# Design Notebook: A Two-Helix Minibinder Against a Cyclophilin-like Domain

The target is the cyclophilin-like domain-containing protein from *Pediococcus ethanolidurans*.

Target sequence: MLIALIILGAKQFTDANKNTSAKHSSSSAQFTEKSSKNNKADLHQQGKAINITIAGQKLSAHLYKNVTAKDLIQRLPITLSFSNFGSGFDEKIGDLPSKLTTQGMPTGEDPKVGDIGYWSPEPRIVFYWGDVGYYSGIHRIGHFDDVPKATQLIKQQKNTFKATIELAN

Starting binder, the first template: QNSKELKRAIAFLFRLLKFLIEAANGEDEGEEDEDDETEEDMMLMMEAFLEALREFRRRREEEEEDQ

The two are predicted to dock like this:
């Protein structure tokens, strides 16, 4: 069953890549922007204040008012182990023990520097310290309040580190 | 920059390969609801890989046009 889906996906990739790369990109971007603009008004409104403690330093942040961020709130306080995902990504990833809901969220998002994200295919909390780009499966759920301070601290972590996420009050 | 986009594509390909290997090893004996989530996760991972690969190709083509 999974093998049949991969074969079908590869066939579509070959056809689409050859004939329609510029047109499909424009149409997809336009549609995605429309959905993101409507959802952006609801999805990225600032919500609950949280604190994230890294290397003994307590950083202030806020979660957005969206369904995925609200699900995370139900799991707080939580301590996760963060590490690099791989070269080429300016991010630190912390595996979650179980998925957050993404019902009603866009298929993917383009996170900003200093965002807190959720990666749904392998459920992770993500701290973005640089630009990563748009990918299906990324969900923006919050942001650090002092972006330069947070991104410098996150970037300088050279090994696996623990971060505790908790409501600010 | 080109190196960054290629590394991104490789990272997603490695994750997709992990999903394929797990499927080939018979982990489809799971619960029916978990099978649906696994298929959705694999499709998202495949989409992310294709997005990274397209960005790598786009950047390389832009550099060739600048000559």

Every structure and every binding outcome below was computed; none was measured at the bench.

## Round 1: Lys4Leu

Entry note: the Lys4Leu variant was predicted to bind the target far less tightly than the template. The starting design therefore stayed in place.

Position 4 lies near the beginning of the binder's first helix. In the template, Lys4 rested against the target's Gly88 and formed a salt bridge with the target's Asp90. Leucine is greasy and uncharged, so it could not replace that salt bridge, which probably contributed to the loss. The model gave no trustworthy placement for Leu4, so its new surroundings could not be read.

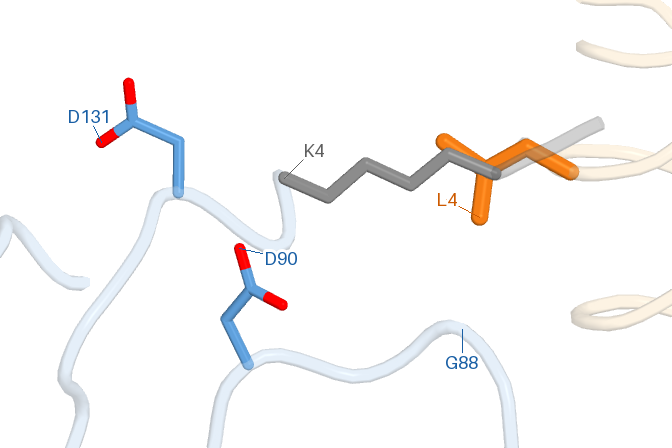
Close-up of Lys4Leu, with the old side chain in gray, the new one in orange and the target's Gly88, Asp90 and Asp131 in blue. These views use one predicted model apiece and draw its polar contacts as dashes; the description keeps to bonds found in a majority of the models.

## Round 2: Lys4Arg/Phe12Pro/Arg15His/Glu51Gly

In simulations of the complex, the Lys4Arg/Phe12Pro/Arg15His/Glu51Gly variant was predicted to bind far less favorably than the template. None of the four mutations was kept.

Three of them fell on the first helix. Lys4 paired with the target's Asp90, and arginine would have kept the positive charge. Phe12 sat among the target's Phe85, Phe89, Trp119 and Tyr135, while Arg15 lay against Phe85 and held a salt bridge with Glu122. On the second helix, Glu51 touched Tyr134 and Tyr135 and hydrogen-bonded to Ser136, something glycine has no side chain to do. Proline is also a poor fit inside a helix, which may have hurt the fold itself. With four changes at once and no dependable pose, the damage could not be assigned to any one of them.

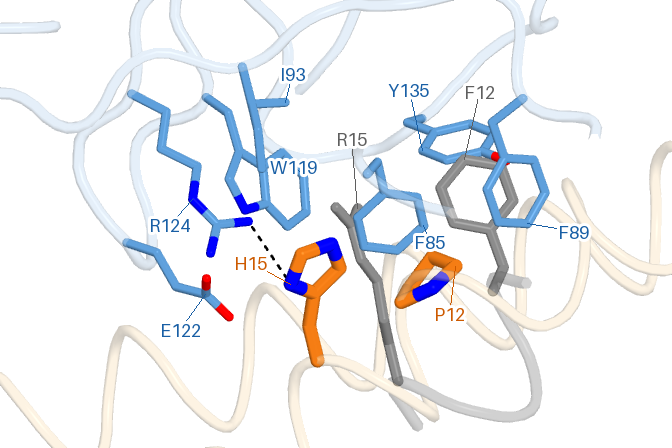
Close-up of Phe12Pro and Arg15His, with the target's Phe85, Phe89, Trp119, Glu122 and Tyr135 among the residues drawn.

## Round 3: Lys4Leu/Met42Ile/Glu47Leu/Asp66Ser

With Lys4Leu/Met42Ile/Glu47Leu/Asp66Ser, the binder was expected to bind far less tightly. The starting design remained the template.

Lys4Leu again removed the charge that faced the target's Asp90. On the second helix, Glu47 had both packed against the target's Ser136 and hydrogen-bonded to it; leucine could offer only the packing. Met42 and Asp66 had no lasting contact with the target to lose. Since Lys4Leu alone had already been predicted to weaken binding badly, it may account for much of this result, but the round did not separate the four, and the model was unsure where the binder sat.

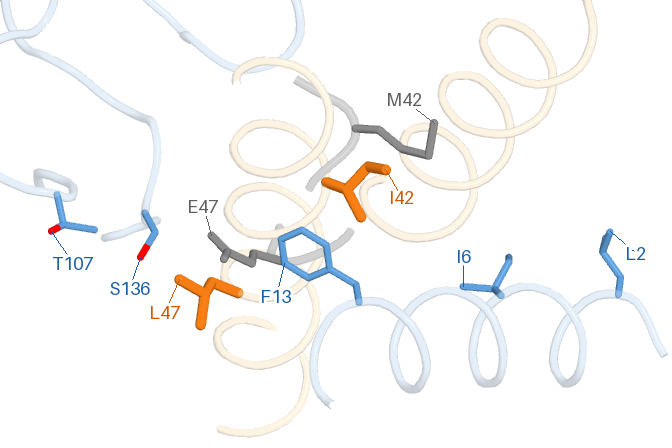
Close-up of Met42Ile and Glu47Leu, with the target's Leu2, Ile6, Phe13, Thr107 and Ser136.

## Round 4: Arg15Gln/Glu37Asp/Leu44Gln/Leu50Val

If Arg15Gln/Glu37Asp/Leu44Gln/Leu50Val is engineered into this binder, the target is predicted to find it a much looser partner. The template did not change.

Arg15, on the first helix, had used its charge to pair with the target's Glu122, and glutamine is neutral. The other three positions belong to the second helix. Leu44 lay on the target's Pro121 and Ser136, Leu50 on Phe13, and Glu37 only skimmed Lys99. Losing the charge at 15 and placing a polar amide at 44 are both plausible causes, but the mutations arrived together and the predicted pose was too uncertain to choose between them.

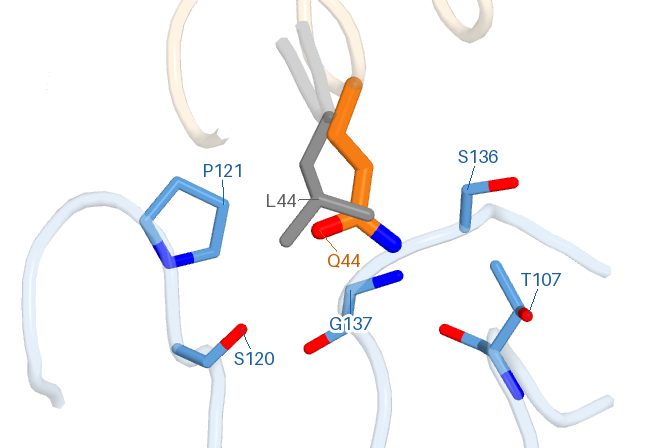
Close-up of Leu44Gln, the variant laid onto the earlier design's pose, with the target's Thr107, Ser120, Pro121, Ser136 and Gly137.

## Round 5: Met42Ile/Met43Thr/Glu47Leu/Arg54Glu

Entry note: the Met42Ile/Met43Thr/Glu47Leu/Arg54Glu variant was predicted to bind the target more tightly than the template. It became the new template, and all four mutations were carried forward.

All four sit on the second helix. Residues 42, 43 and 54 had no steady contact with the target either before or after the change. Leu47 still packed against the target's Ser136, though the hydrogen bond once made by Glu47 was gone. That bond may have been expendable because Glu51, one turn along, also hydrogen-bonded to Ser136. The contacts do not show where the gain came from, and the credit belongs to the set rather than to any single member.

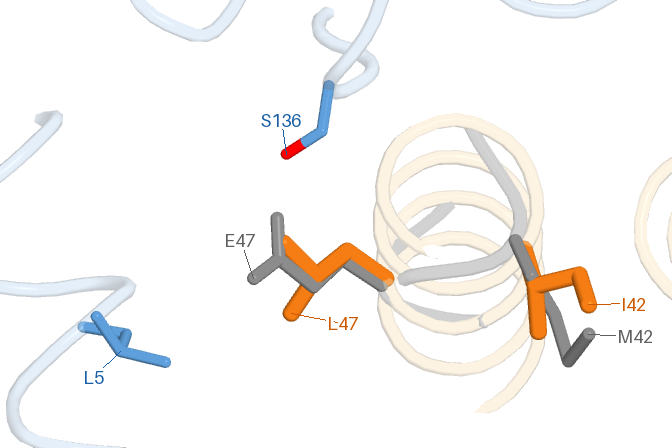
Close-up of Met42Ile and Glu47Leu, the old binder laid onto the new pose, with the target's Leu5 and Ser136.

## Round 6: Glu54Leu

In simulations of the complex, the Glu54Leu variant was predicted to bind less favorably than the template. Glu54, acquired one round earlier, was retained.

This position is on the second helix, where Glu54 touched nothing on the target. Leu54 did find a partner, packing against the target's Phe13, a contact between two greasy side chains that might have been expected to help. The contacts therefore do not explain the decline. They do show that an added contact is no guarantee of a better prediction.

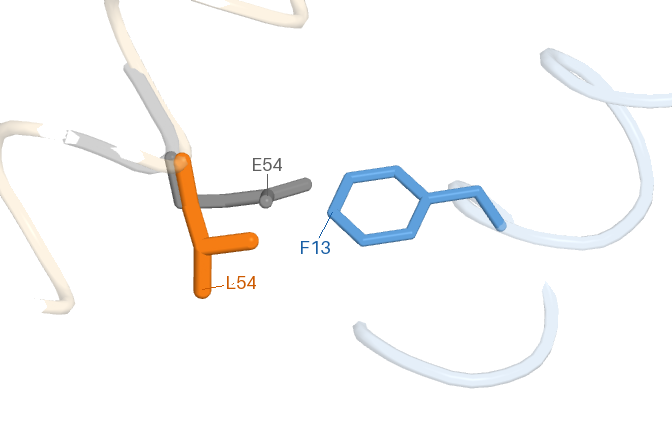
Close-up of Glu54Leu, the old binder laid onto the new pose, with the target's Phe13.

## Round 7: Phe12His/Leu44Pro/Leu50Ile/Ala52Arg

With Phe12His/Leu44Pro/Leu50Ile/Ala52Arg, the binder was expected to bind far less tightly. The Round 5 design remained the template.

On the first helix, Phe12 filled a space among the target's Phe85, Phe89, Trp119 and Tyr135, and histidine is a smaller, more polar ring. On the second, Leu44 packed on Pro121, Ser136 and Gly137, and Ala52 lay against Tyr135. Leu50 no longer had a steady contact in this template. The proline, a residue that tends to break helices, may have been especially disruptive, but no variant tested it by itself, and no credible pose emerged to settle the matter.

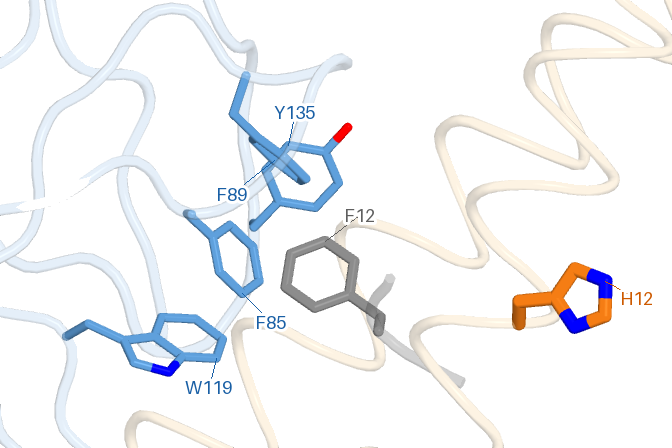
Close-up of Phe12His, the variant laid onto the earlier design's pose, with the target's Phe85, Phe89, Trp119 and Tyr135.

## Round 8: Arg8Leu/Ala11Glu/Leu44Ala/Glu51Asp

If Arg8Leu/Ala11Glu/Leu44Ala/Glu51Asp is engineered into this binder, the target is expected to find it a much looser partner. The mutations were dropped.

Arg8, on the first helix, was hydrogen-bonded through its side chain to the target's backbone at Gly88, Asp131 and Val132, and leucine cannot make such bonds. Nearby, Ala11 packed on the target's Phe85, where glutamate would bring a charge. On the second helix, Leu44Ala trimmed a side chain that covered Pro121, Ser136 and Gly137, and Glu51Asp shortened the acid that bonded to Ser136. The loss of Arg8's hydrogen bonds is a likely contributor, though its share could not be isolated, and the variant's pose was not reliable.

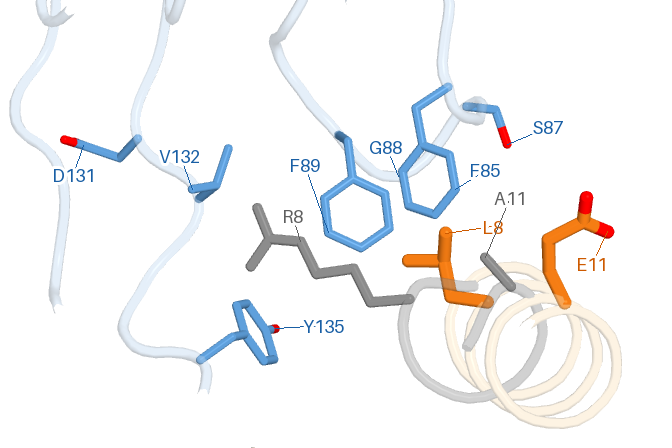
Close-up of Arg8Leu and Ala11Glu, the variant laid onto the earlier design's pose, with the target's Phe85, Gly88, Phe89, Asp131 and Val132 among the residues drawn.

## Round 9: Lys4Leu

Entry note: the Lys4Leu variant, now built on the Round 5 template, was predicted to bind the target less tightly than that template. Lys4 stayed.

This time the pose was clear enough to read. Leu4 still packed against the target's Gly88, just as Lys4 had, but the salt bridge to the target's Asp90 was gone. The missing charge pair is the simplest explanation. The direction agreed with Round 1, although the predicted penalty was smaller on this background.

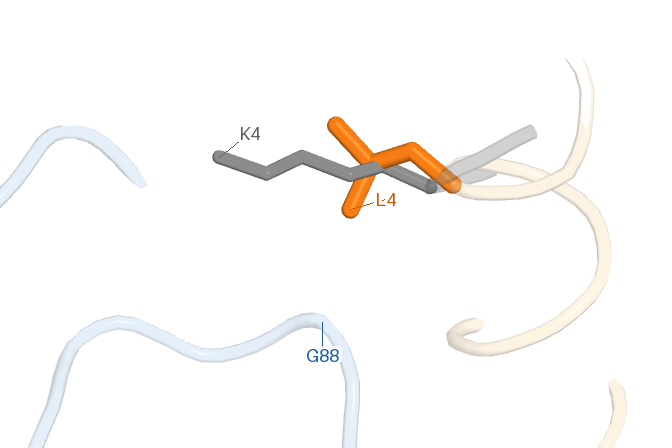
Close-up of Lys4Leu, the old binder laid onto the new pose, with the target's Gly88.

## Round 10: Phe19Lys

In simulations of the complex, the Phe19Lys variant was predicted to bind more favorably than the template. It became the new template.

Position 19 is in the later part of the first helix. Phe19 had packed against the target's Glu122, an awkward neighbor for a greasy ring because the acid is charged. Lys19 came no closer than a light touch on Pro121, and the binder as a whole shifted in its predicted pose. Taking a hydrophobic ring away from a charged residue may be what helped; no salt bridge from Lys19 appeared. As the only mutation in the round, Phe19Lys can be credited with the predicted gain, even though its few contacts explain little of it.

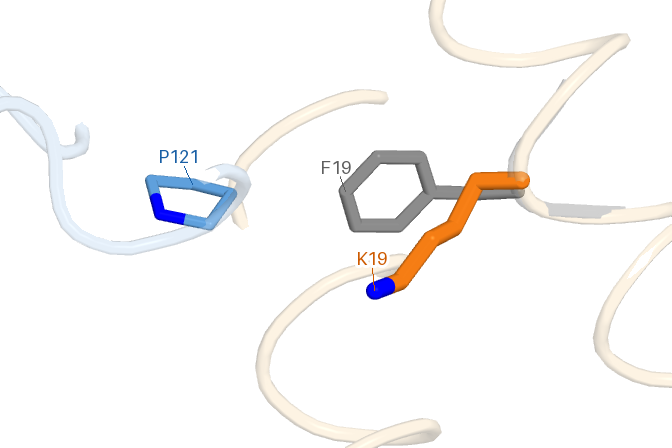
Close-up of Phe19Lys, the old binder laid onto the new pose, with the target's Pro121.

## Round 11: Arg8Phe

With Arg8Phe, the binder was expected to bind far less tightly. Arg8 was kept in the template.

Phe8 was hardly idle: it packed on the target's Phe89, Val132 and Tyr135. What disappeared were the side-chain hydrogen bonds from Arg8 to the target's backbone at Gly88, Asp131 and Val132. The pose shifted, Phe12 lost its contact with Phe89, and Lys4 picked up a hydrogen bond to the backbone of Asp131. Arg8's polar bonds were probably worth more than the new greasy contacts, which fits the poor prediction for the set containing Arg8Leu.

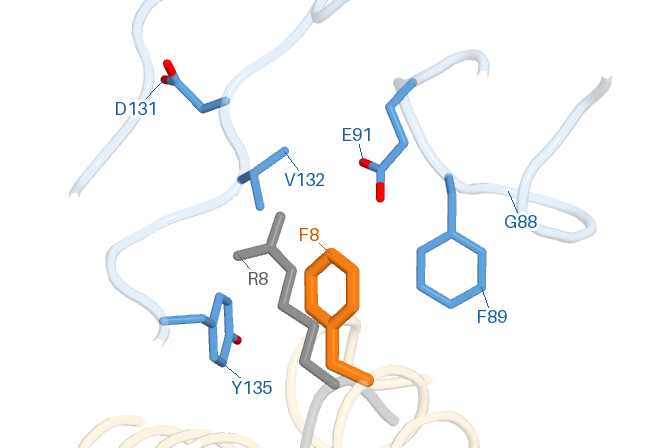
Close-up of Arg8Phe, with the target's Gly88, Phe89, Asp131, Val132 and Tyr135 among the residues drawn.

## Round 12: Phe12Leu

If Phe12Leu is engineered into this binder, the target is predicted to find it an essentially unchanged partner. With no clear gain, the template kept its phenylalanine.

Leu12 still packed on the target's Phe85, Phe89 and Tyr135 and gave up only Trp119. Elsewhere, the binder's Glu37 gained a salt bridge with the target's Lys99. Leucine is also hydrophobic and fairly bulky, which probably explains why it could stand in for the aromatic ring here.

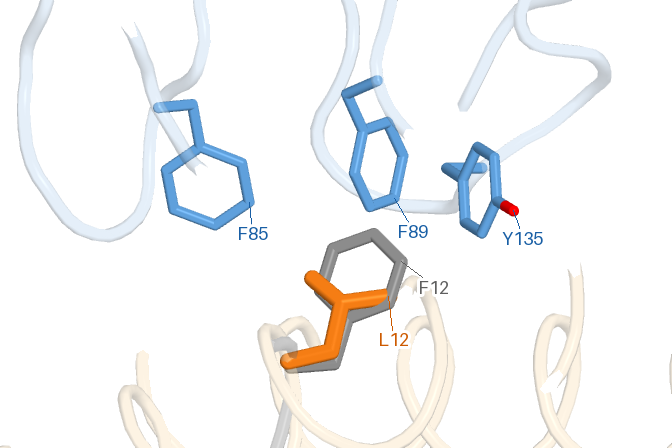
Close-up of Phe12Leu, the old binder laid onto the new pose, with the target's Phe85, Phe89 and Tyr135.

## Round 13: Asp41His

Entry note: the Asp41His variant was predicted to bind the target far less tightly than the template. Asp41 remained.

Near the start of the second helix, Asp41 packed on the target's Pro121 and formed a salt bridge with Lys99. His41 kept the proline contact but lost the salt bridge, since histidine carries no negative charge to offer a lysine. Glu37 formed its own salt bridge with Lys99 as the pose shifted, yet the prediction did not recover. The lost charge pair is a reasonable suspect, with the wider shift perhaps adding to it.

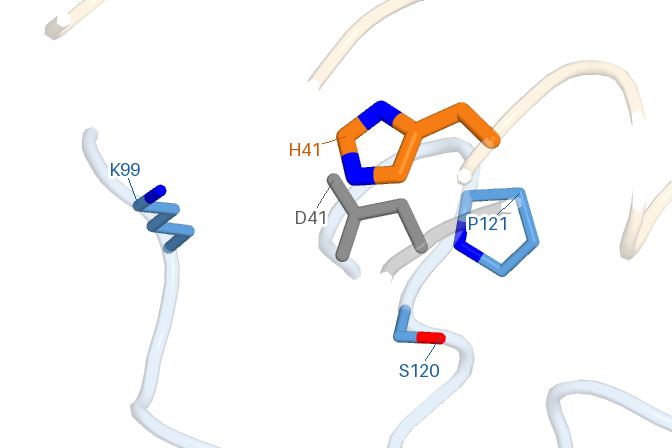
Close-up of Asp41His, with the target's Lys99, Ser120 and Pro121.

## Round 14: Ser3Glu

In simulations of the complex, the Ser3Glu variant was predicted to bind less favorably than the template. Ser3 was kept.

Position 3 is at the start of the first helix, and neither serine nor glutamate made a steady contact with the target. The pose moved, but the contacts give no reason for the decline. A residue away from the interface can still matter to a prediction without revealing why.

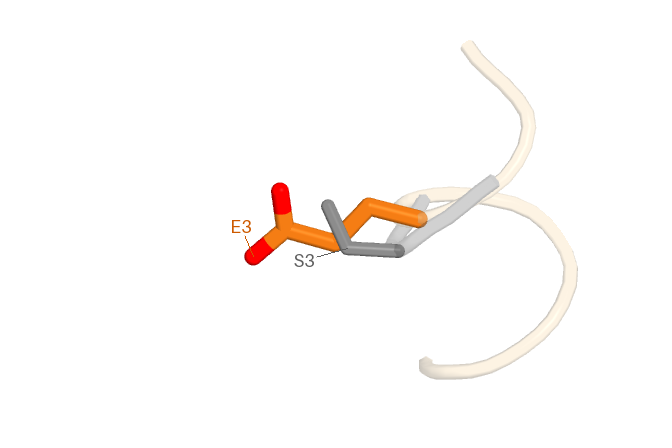
Close-up of Ser3Glu, the old binder laid onto the new pose, with no target residue close enough to be drawn.

## Round 15: Phe12Tyr/Met46Tyr/Leu47Met/Arg60Thr

With Phe12Tyr/Met46Tyr/Leu47Met/Arg60Thr, the binder was expected to bind far less tightly. The Round 10 design remained the template.

Phe12Tyr added a polar hydroxyl to a ring surrounded by the target's Phe85, Phe89, Trp119 and Tyr135. On the second helix, Met46 had packed on Phe13, Leu47 on Ser136, and Arg60 had merely grazed Ile3. The hydroxyl may have been unwelcome in such a greasy setting, but this combination cannot single it out, and the model offered no firm pose.

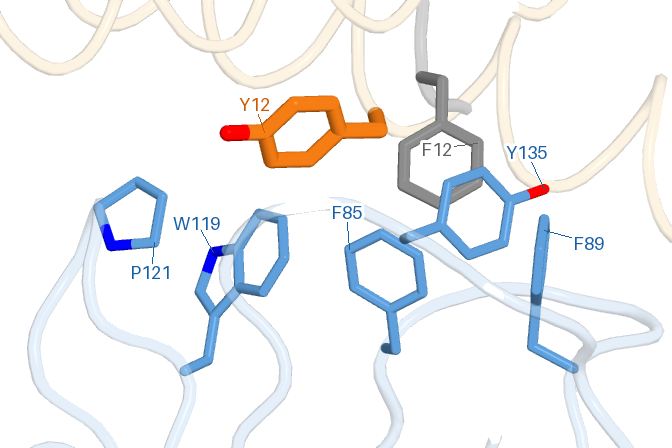
Close-up of Phe12Tyr, with the target's Phe85, Phe89, Trp119, Pro121 and Tyr135.

## Round 16: Phe12Leu/Leu44Phe/Ala48Ile/Arg60Glu

If Phe12Leu/Leu44Phe/Ala48Ile/Arg60Glu is engineered into this binder, the target is expected to find it a much looser partner. The template was left alone.

Phe12Leu had made almost no difference by itself, so the trouble more likely lay with the other three or with the combination. All three are on the second helix. Leu44 packed on the target's Pro121, Ser136 and Gly137, and Ala48 on Tyr135; both mutations put a larger side chain against the target. Crowding is therefore possible, but the pose was too doubtful to confirm it. Arg60 had only a marginal contact with Ile3.

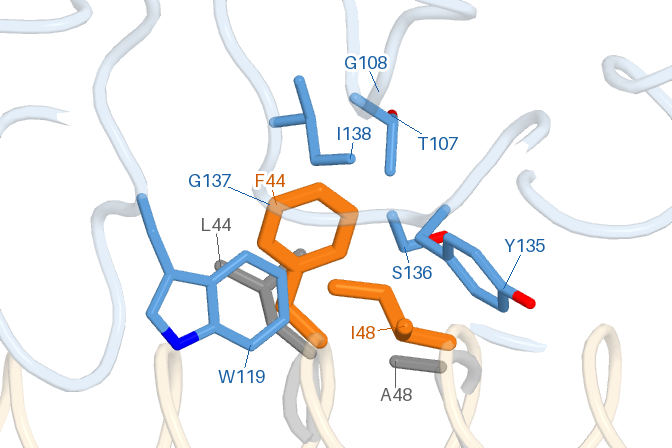
Close-up of Leu44Phe and Ala48Ile, the variant laid onto the earlier design's pose, with the target's Trp119, Tyr135, Ser136 and Gly137 among the residues drawn.

## Round 17: Phe12Asp/Arg15Gln/Leu44Lys/Met45Ala

Entry note: the Phe12Asp/Arg15Gln/Leu44Lys/Met45Ala variant was predicted to bind the target far less tightly than the template. Nothing was carried forward.

Phe12Asp placed a negative charge where the template had a ring among the target's Phe85, Phe89, Trp119 and Tyr135. Arg15Gln removed the partner of Glu122. On the second helix, Leu44Lys put a charge near Pro121, Ser136 and Gly137, and Met45Ala cut back a side chain that had covered Pro121 and Glu122. Charges in greasy surroundings are the likeliest fault, though the four were never separated and the binder had no settled position.

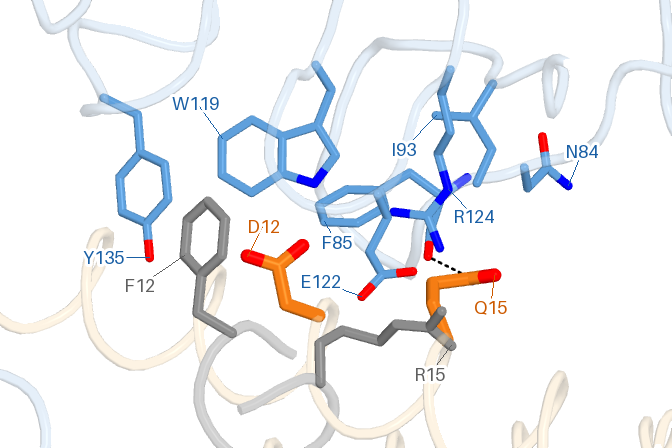
Close-up of Phe12Asp and Arg15Gln, with the target's Phe85, Trp119, Glu122, Arg124 and Tyr135 among the residues drawn.

## Round 18: Ala52Gln

In simulations of the complex, the Ala52Gln variant was predicted to bind far less favorably than the template. Ala52 stayed.

Ala52, on the second helix, lay directly against the target's Tyr135. Glutamine is longer and polar, so it probably did not fit where a small methyl group had. The model could not place the variant with confidence, which leaves the exact clash, if there was one, unseen.

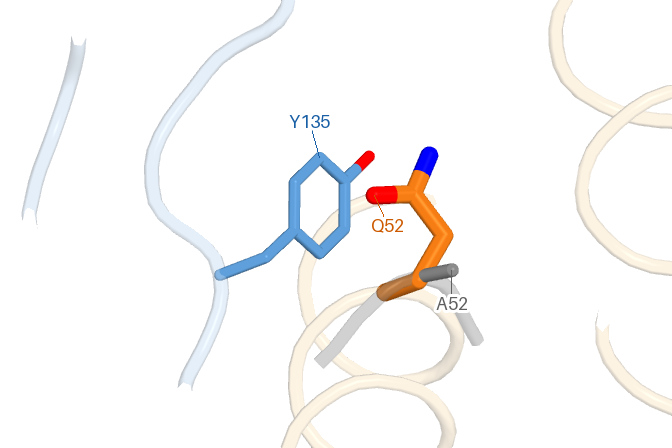
Close-up of Ala52Gln, the variant laid onto the earlier design's pose, with the target's Tyr135.

## Round 19: Glu51Leu

With Glu51Leu, the binder was expected to bind far less tightly. The template kept Glu51.

In the middle of the second helix, Glu51 packed on the target's Tyr134, Tyr135 and Ser136, and its side chain hydrogen-bonded to Ser136 at both the backbone and the side chain. Leucine can pack, but it cannot form those bonds, which is the probable cause. No dependable pose showed what Leu51 did instead.

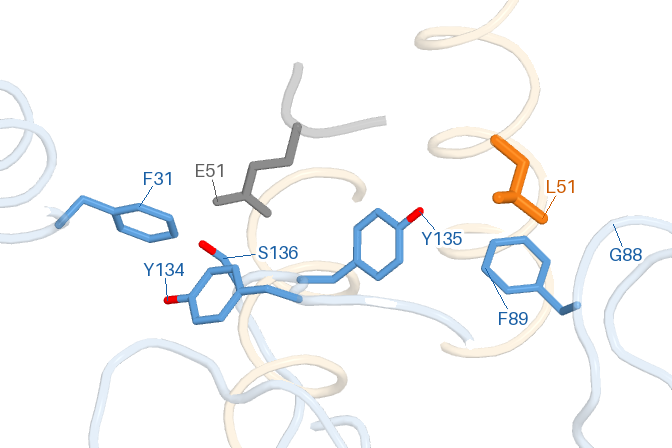
Close-up of Glu51Leu, the variant laid onto the earlier design's pose, with the target's Gly88, Tyr134, Tyr135 and Ser136 among the residues drawn.

## The best design

The best design was the Round 10 template, which carries Phe19Lys/Met42Ile/Met43Thr/Glu47Leu/Arg54Glu relative to the start. It was predicted to bind far more tightly than the starting binder, with a confidently modelled interface.

Final binder: QNSKELKRAIAFLFRLLKKLIEAANGEDEGEEDEDDETEEDITLMMLAFLEALEEFRRRREEEEEDQ

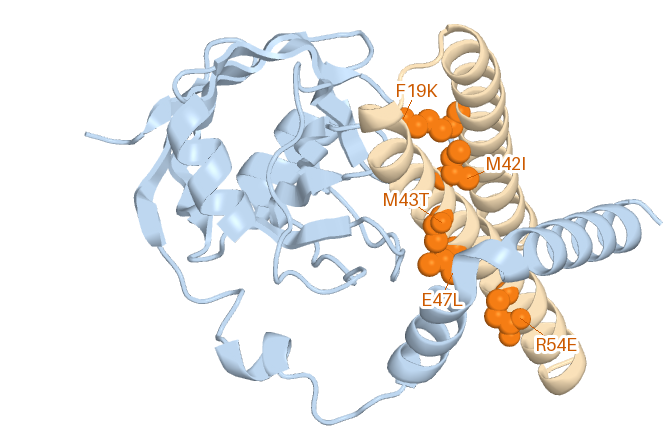
The whole final complex, with the target in pale blue, the binder in pale orange and the side chains that differ from the start as orange spheres.

## What this target wants from a binder

The predictions favor a first helix that combines charge with grease. Position 8 calls for arginine, whose side chain hydrogen-bonds to the target's backbone at Gly88, Asp131 and Val132; phenylalanine fared badly there alone, and leucine did so within a group. Position 4 favors lysine over leucine on both backgrounds tested. Its salt bridge with Asp90 is absent from the final model, however, so that explanation is weaker there. Position 12 needs a hydrophobic side chain facing Phe85, Phe89 and Tyr135, and phenylalanine and leucine served about equally. Arg15 pairs with Glu122, but its replacements were tried only in groups. At position 19, lysine was preferred to phenylalanine.

On the second helix, Glu51 should keep its hydrogen bonds to Ser136, and Asp41 its negative charge opposite Lys99. Position 52 should stay small against Tyr135. Leu44, packed on Pro121, Ser136 and Gly137, never improved when changed, but every test there was mixed with others. Leu47 belongs to a helpful set without having earned separate credit.

The predictions advise against trading polar bonds for greasy contacts at 8 or 51, and against enlarging position 52. They also caution against judging by contacts alone: Glu54Leu gained one and was still predicted to bind less tightly.